Target, a SpoVT-AbrB domain-containing protein: MVVEAFSKVTTNYVVTIPTAIRKAYPMTMGDIMRVSIAKNGNEPALKLVKAYARVSPTRVLSVDPQNAERPLQFEFEDFATVSRNYRMKIPAKLLRHFPVSPGDIVKFIYDENEKVIKVIRSQ

Starting design, a 69-residue helical minibinder: QEDEEEAAEMEFFPFAQRFARALIKYEAALESGSPSAEEEREFRRAWQEYNRQFRKMLEREEEEEEEEQ

Computed backbone of the complex, before any changes:
Amino acid sequence: MVVEAFSKVTTNYVVTIPTAIRKAYPMTMGDIMRVSIAKNGNEPALKLVKAYARVSPTRVLSVDPQNAERPLQFEFEDFATVSRNYRMKIPAKLLRHFPVSPGDIVKFIYDENEKVIKVIRSQ
Amino acid sequence: QEDEEEAAEMEFFPFAQRFARALIKYEAALESGSPSAEEEREFRRAWQEYNRQFRKMLEREEEEEEEEQ
């Protein structure tokens, strides 16, 4: 099953993770996402995967600690956290490769088979 | 209103990002040997500051729930 939903980019490059997406890909305040530059066809995209889950006020766990891609790829990856309102800031270094402006609409796509969230630009 | 909430989030986001960057470096050092004293101190500082900011975010949620009543 594929879930799609839209969000608007704020003046500080913050996006809200749509309710339909977070119901399909559970997350809580304080979770830390690994955000990577990716492709959707020939178009730039962001790939979001939960890197660290907050399991208590004093503890976080690596979601996939044995993944071979543990180091951040220089200039193509960064971390972003999920706020209490399920919002996240697009990391500034990634905007060169995923150019959006305040007011733009982005589409969140979650495919249950891939188990990652993709974000693409929308008109 | 939304600007005030976003301003609070913008204060929180850098601490979480700093912590995540410090954590991945600390984990890499553990895999390749042992972390330096500097890496361990940075990880602990970043963890403490992130947890302090996380608690502030929780307190804001509690205040908002009271106002809605």

The target site is mostly strands and loops. It includes hydrophobic and aromatic residues (Met29, Ile32, Tyr52, Val60, Phe79), a basic stretch (Arg84, Arg87, Lys89), and a short helix and loop from Asn67 to Leu72. All structures and binding changes here are computed predictions, not measurements.

Each candidate is built on the working design, the best so far, and compared with it. The starting design has no reliable predicted placement on the target.

## Candidate 1: Met10 to Phe

After mutation of Met10 to Phe in helix 1, the predicted interface is plausibly less stable. Neither version docks convincingly, so there are no contacts to explain the decline. Met10 stays.

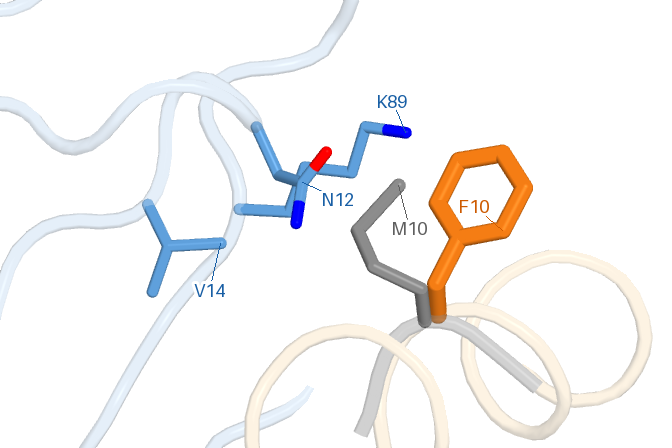
Met10 to Phe, with the old side chain gray, the new one orange, and target Asn12, Val14 and Lys89 blue. Dashes in these pictures mark polar contacts in a single prediction; some don't hold up in repeat predictions, and the text doesn't count them.

## Candidate 2: Ala28 to Phe

In this binder, Ala28 to Phe boosts predicted binding. A well-defined complex appears, with the new ring on helix 1 lying against target Glu69, Arg70 and Pro71. It probably anchors the helix on a surface that alanine is too short to cover. This becomes the working design.

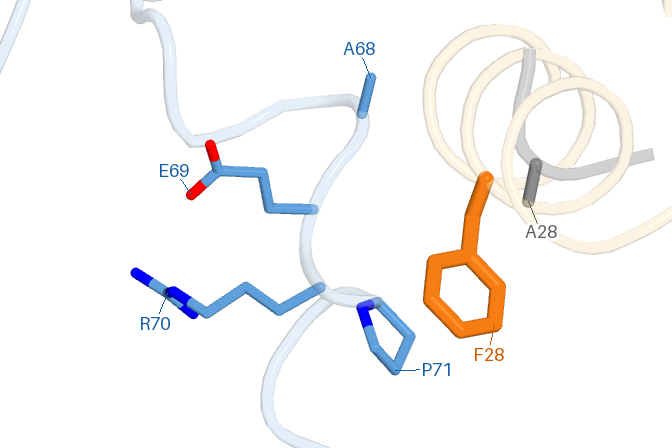
Ala28 to Phe beside target Ala68, Glu69, Arg70 and Pro71.

## Candidate 3: Glu9 to Gln

With Glu9 changed to Gln, the binder is expected to bind the target worse. Glu9, on helix 1, forms a salt bridge with target Arg87 and hydrogen bonds to target Ser83 and Asn85. With glutamine, the binder's placement becomes uncertain. The side chains are similar in size, which points to the lost charge as the cause. Glu9 stays.

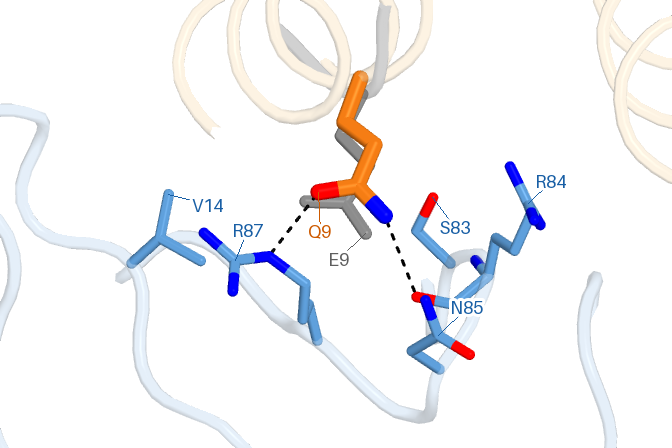
Glu9 to Gln near target Ser83, Asn85 and Arg87.

## Candidate 4: Phe19 to Ile, Ala20 to Glu, Ile24 to Thr

The variant combining Phe19 to Ile, Ala20 to Glu and Ile24 to Thr is predicted to be a far weaker binder. Between them, the original helix 1 residues cover target Ile32, Val60, Asn67 and Phe79, and the variant has no dependable pose. Adding charge and polarity against this largely hydrophobic patch is probably costly, though no mutation can be blamed alone. None is kept.

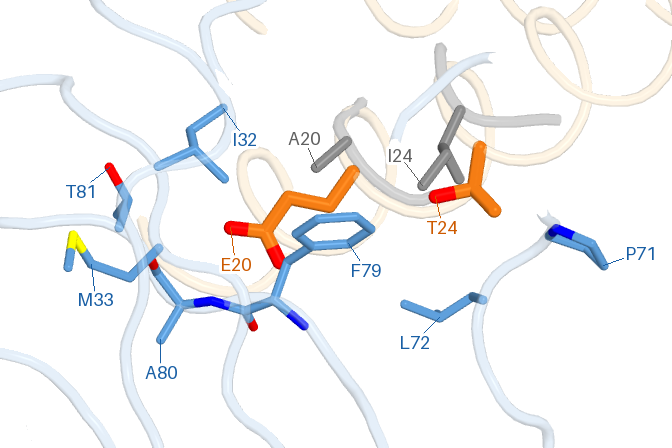
Ile24 to Thr and Ala20 to Glu, laid onto the earlier design's pose, near target Ile32, Pro71, Phe79 and Thr81.

## Candidate 5: Leu23 to Ile

After Leu23 to Ile, the modelled interface is plausibly far less stable. Leu23, on helix 1, rests against target Tyr52, while the isoleucine version cannot be placed reliably. Both residues are hydrophobic, so shape is the likelier problem: branching next to the backbone may crowd a close approach. Leu23 stays.

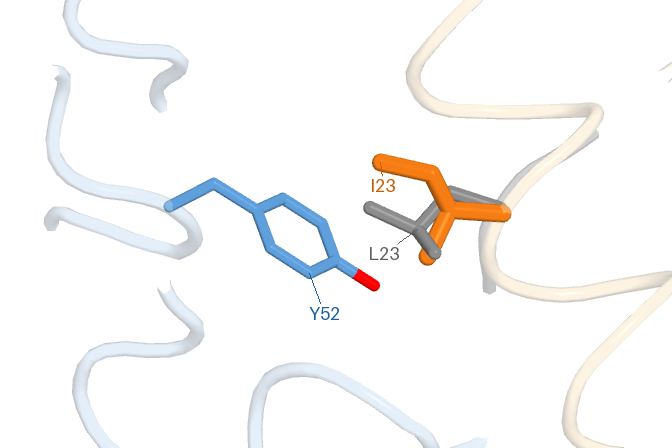
Leu23 to Ile beside target Tyr52.

## Candidate 6: Phe13 to Ser

Phe13 to Ser sharply reduces predicted binding. The ring reaches from helix 1 to target Thr81, Ser83, Met88 and Lys89, and without it the complex is poorly defined. A small polar serine presumably leaves this space unfilled. Phe13 stays.

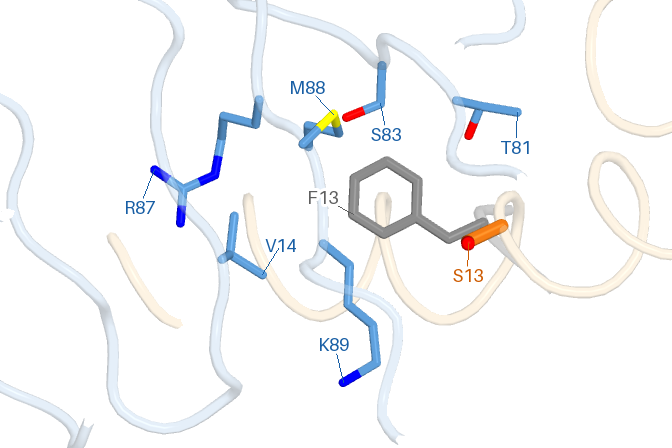
Phe13 to Ser among target Thr81, Ser83, Met88 and Lys89.

## Candidate 7: Phe54 to Tyr

Given Phe54 to Tyr, the binder is expected to bind the target better. Either ring on helix 2 sits against target Met29, Gly30, Arg54 and Pro57. Elsewhere, binder Glu9 loses its hydrogen bond to target Asn85, and binder Leu58 leaves target Pro57. The hydroxyl may suit these partly polar surroundings, but the contacts do not explain the gain. Tyr54 joins the working design.

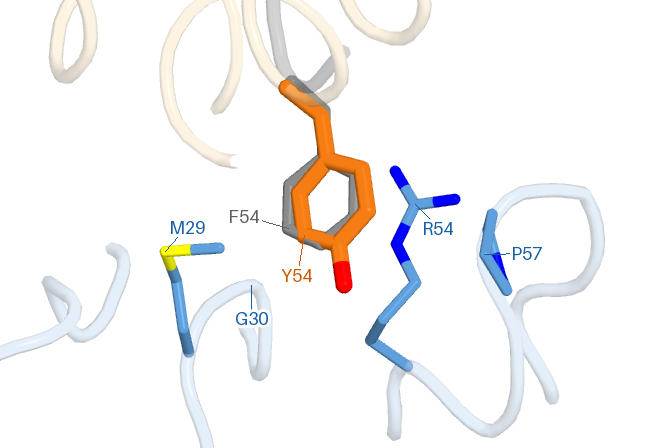
Phe54 to Tyr with target Met29, Gly30, Arg54 and Pro57.

## Candidate 8: Glu5 to Ala

As a variant of the working design, Glu5 to Ala is a weaker binder in the prediction. Early in helix 1, Glu5 makes a salt bridge with target Arg84 and a hydrogen bond to target Asn85, which alanine only grazes. Binder Glu9 regains its bond to that asparagine, apparently without making up the loss. Glu5 stays.

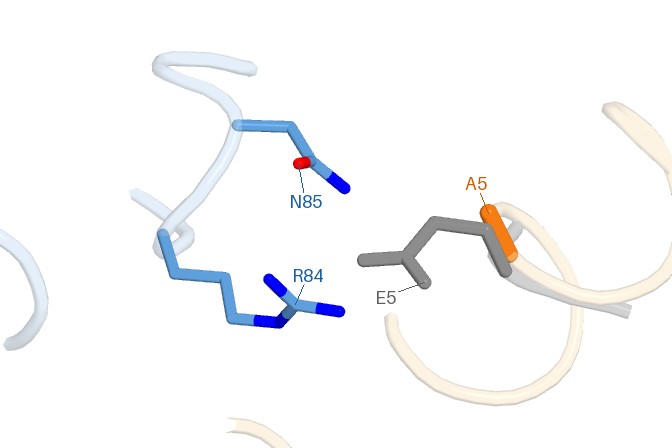
Glu5 to Ala near target Arg84 and Asn85.

## Candidate 9: Glu6 to Leu

The computed interface after Glu6 to Leu is plausibly less stable. Glu6, on helix 1, hydrogen bonds to target Thr10 and Asn12, pairs with target Arg87 and touches target Val14. Leucine keeps only the valine contact, suggesting that hydrophobic packing cannot replace the carboxylate's polar network. Glu6 stays.

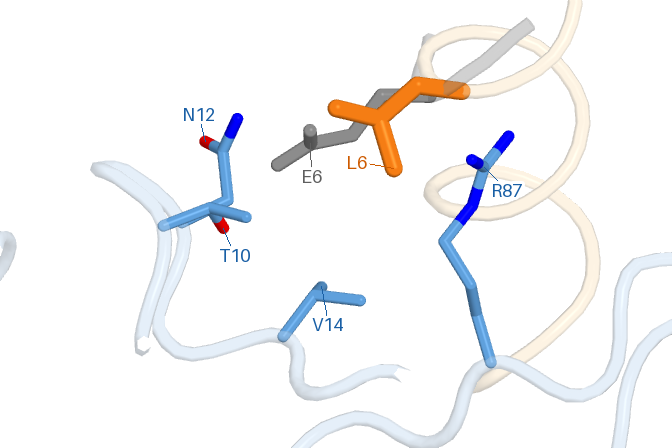
Glu6 to Leu with target Thr10, Asn12, Val14 and Arg87.

## Candidate 10: Glu9 to Phe

In this binder, Glu9 to Phe greatly reduces predicted binding. Phenylalanine can supply neither the salt bridge to target Arg87 nor the hydrogen bond to target Ser83, and no clear binding mode remains. As with glutamine, the missing charge probably matters, and the ring's bulk may add to the penalty. Glu9 stays.

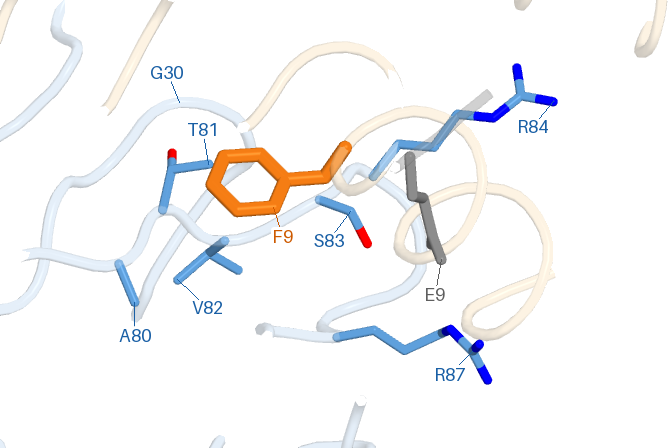
Glu9 to Phe, laid onto the earlier design's pose, near target Ser83, Arg84 and Arg87.

## Candidate 11: Glu5 to Lys, Glu6 to Val, Tyr54 to Asp

If given Glu5 to Lys, Glu6 to Val and Tyr54 to Asp, the binder is predicted to bind far worse. The acids that pair with target Arg84 and Arg87 are gone, as is the ring against target Met29 and Pro57, and the docking becomes unreliable. Lysine may also repel the arginines, but the individual effects cannot be separated. None is kept.

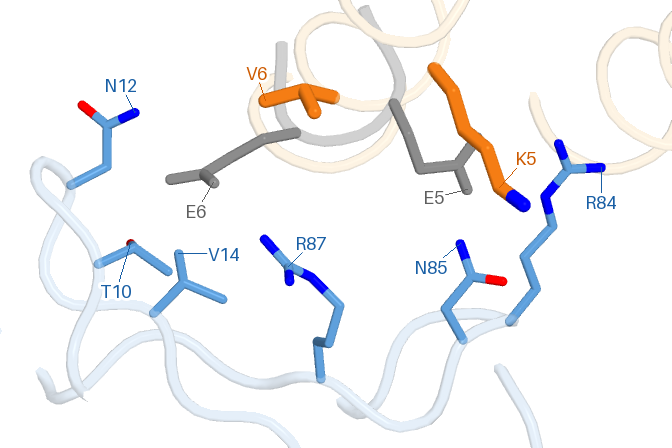
Glu6 to Val and Glu5 to Lys, laid onto the earlier design's pose, near target Thr10, Asn12, Arg84 and Arg87.

## Candidate 12: Ala16 to Gly

The Ala16 to Gly variant is predicted to be a stronger binder. Alanine, midway along helix 1, presses on target Thr81, whereas glycine only brushes that residue and target Ile32. Binder Phe12 now reaches target Ser83, binder Phe13 reaches target Val14, and binder Glu9 again bonds to target Asn85. On helix 2, Tyr50 loses a hydrogen bond to target Arg54, and Glu61 loses contact with target Arg84.

Glycine usually destabilizes helices, but removing the methyl group may let its neighbors settle closer to the target. Gly16 is carried forward.

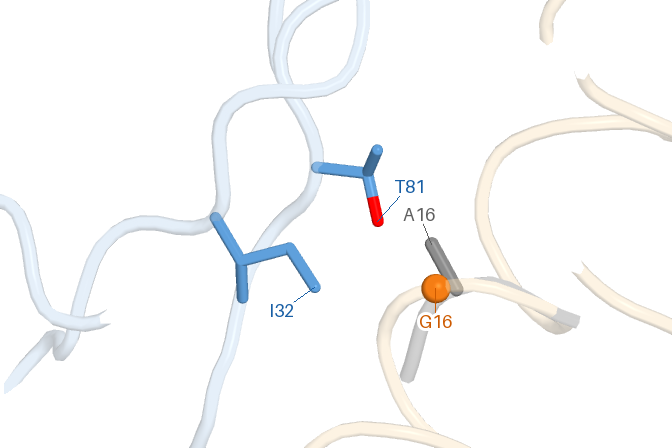
Ala16 to Gly beside target Ile32 and Thr81.

## Candidate 13: Leu23 to Gly, Glu31 to Arg, Phe43 to Lys

After Leu23 to Gly, Glu31 to Arg and Phe43 to Lys, the predicted interface is plausibly more stable. Gly23 gives up most contact with target Tyr52, but binder Phe19 now meets that tyrosine and the backbone of binder Ile24 hydrogen bonds to it. Binder Arg21 gains contact with target Phe79, while binder Glu5, Glu9 and Phe12 lose some contacts around target Ser83 and Asn85. Position 31 on helix 1 touches target Ala68 before and after, and position 43 on helix 2 makes no lasting contact.

Extra room around target Tyr52 would fit the earlier isoleucine result, but no mutation is tested alone here. All three enter the working design.

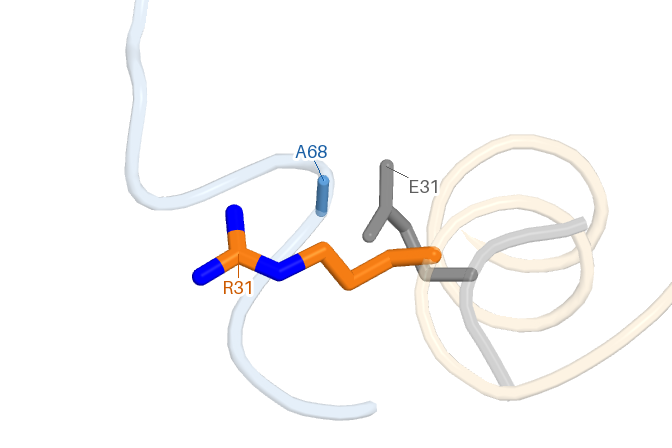
Glu31 to Arg beside target Ala68.

## Candidate 14: Met10 to Phe

In the current working design, Met10 to Phe again reduces predicted binding. Methionine lies against target Asn12 and Lys89, while the ring only skims the lysine. Despite some new packing elsewhere, binder Glu5 and Glu6 lose hydrogen bonds to target Asn85 and Thr10, respectively. The rigid ring may fit poorly and disturb this end of the helix. Met10 stays.

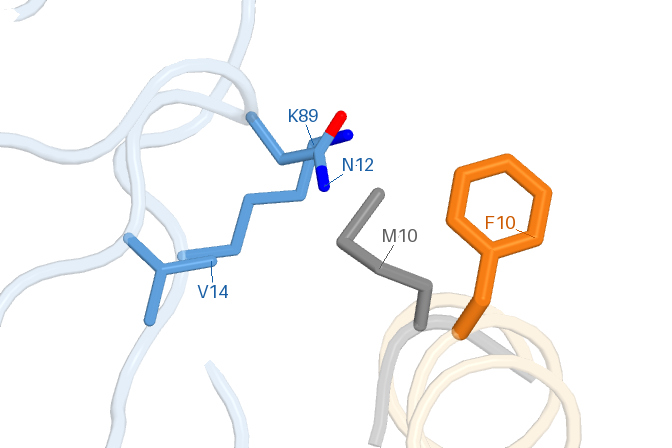
Met10 to Phe near target Asn12, Val14 and Lys89.

## Candidate 15: Tyr50 to Phe

With Tyr50 changed to Phe, the binder is expected to bind about as well as before. This helix 2 residue loses its hydrogen bond to the backbone of target Gly30 but still contacts target Gly30, Ile32, Arg54, Val60 and Thr81. The ring seems to matter more than the hydroxyl, although new helix 1 contacts may compensate. Tyr50 stays.

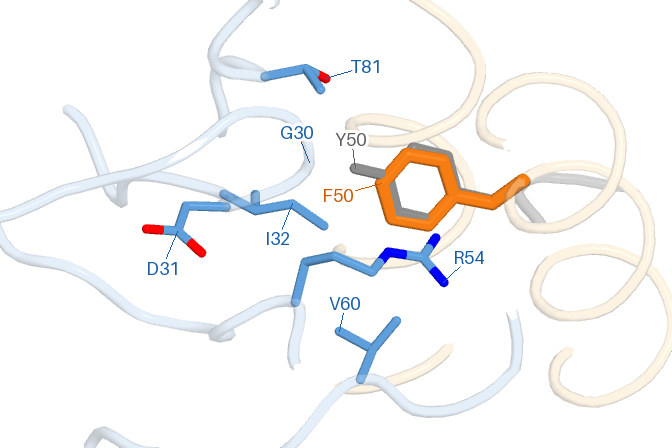
Tyr50 to Phe among target Gly30, Ile32, Arg54, Val60 and Thr81.

## Candidate 16: Glu61 to Val

The Glu61 to Val variant is modelled as a roughly equally effective binder. Both side chains, late in helix 2, lean on target Arg84, so this contact does not appear to need a negative charge. Glu61 stays.

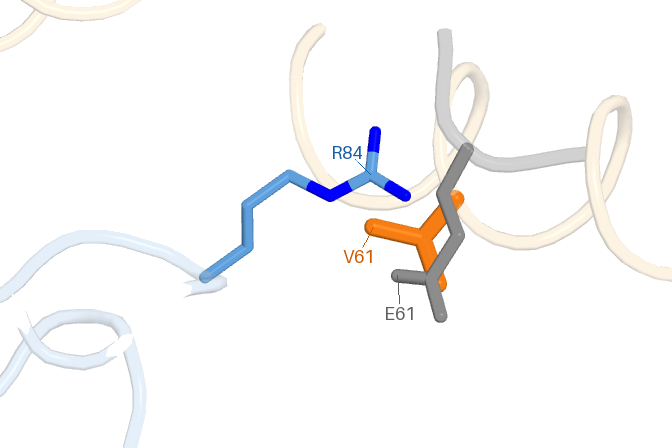
Glu61 to Val beside target Arg84.

## Candidate 17: Phe13 to Met

After Phe13 to Met, the computed interface is plausibly as stable as before. Methionine loses contact with target Val14 but still covers target Thr81, Ser83, Arg87, Met88 and Lys89, while binder Glu9 and Gln17 trade some contacts. Taken with the serine result, this suggests a need for hydrophobic bulk, aromatic or not. Phe13 stays.

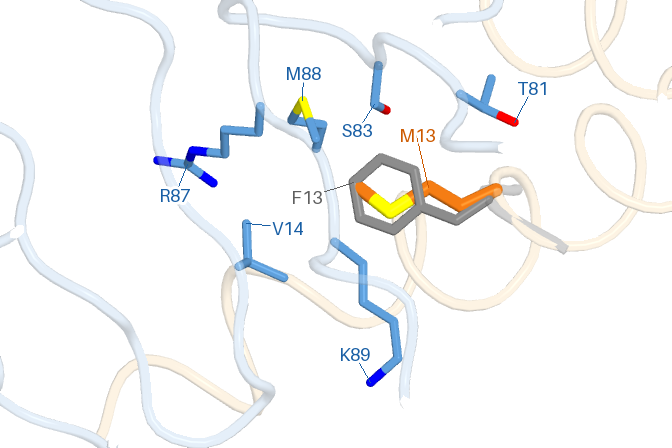
Phe13 to Met among target Val14, Thr81, Ser83, Arg87, Met88 and Lys89.

## Candidate 18: Glu61 to Lys

In this binder, Glu61 to Lys does not appreciably alter predicted binding. Lysine still touches target Arg84 despite their like charges, and binder Met57 gains contact with that arginine. As with valine, charge seems unimportant here, perhaps because the side chain's tip can turn toward solvent. Glu61 stays.

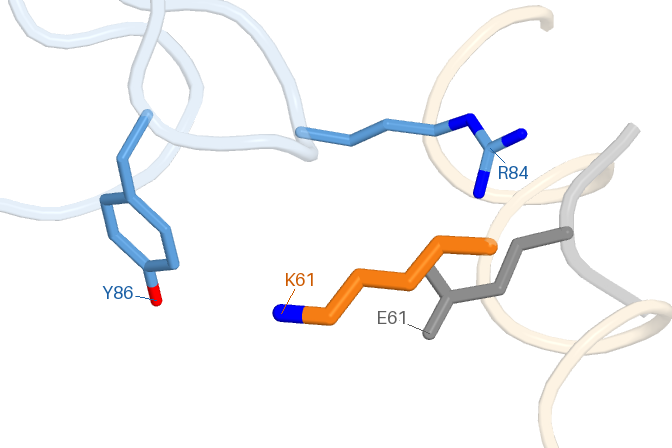
Glu61 to Lys near target Arg84 and Tyr86.

## The resulting design

The best design overall is candidate 13: QEDEEEAAEMEFFPFGQRFARAGIKYEFALRSGSPSAEEEREKRRAWQEYNRQYRKMLEREEEEEEEEQ

It carries Ala16 to Gly, Leu23 to Gly, Ala28 to Phe, Glu31 to Arg, Phe43 to Lys and Phe54 to Tyr. Its interface is modelled with confidence, and its predicted binding is far better than that of the starting design.

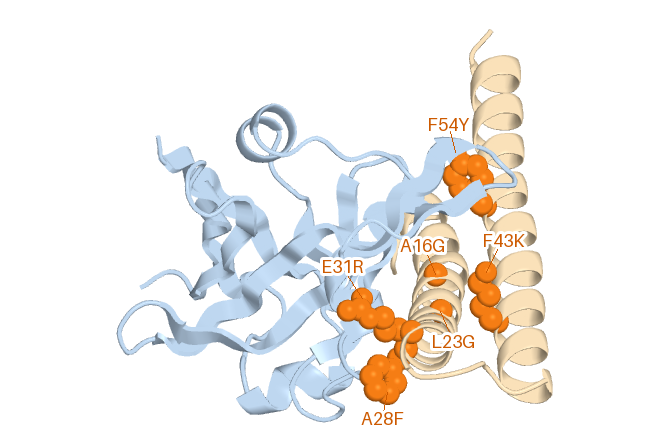
The whole final complex, with the target pale blue, the binder pale orange and side chains that differ from the start as orange spheres.

## What this target wants

The predictions favor a helix 1 that begins acidic and continues with a largely hydrophobic face. Binder Glu5, Glu6 and Glu9 pair with target Arg84 and Arg87 and hydrogen bond to nearby polar residues. Flexible methionine suits binder position 10, and position 13 favors a large hydrophobic side chain, Phe or Met. Binder Phe19, Ala20 and Ile24, tested only together, cover the target patch around Ile32, Tyr52 and Phe79. Binder Phe28 extends the interface to target Pro71.

Small residues appear useful between these larger ones. Glycine is favored over alanine at binder position 16 and is accepted at 23, where it was tried only in combination. On helix 2, the predictions favor rings near target Gly30 and Arg54: Tyr or Phe at binder position 50, and Tyr over Phe at 54. Binder position 61 accepts Glu, Val or Lys.

For the binder, the predictions argue against removing the acids at 5, 6 or 9, placing Phe at 10, shrinking 13 to Ser, putting Ile at 23, or making the face formed by 19, 20 and 24 more polar.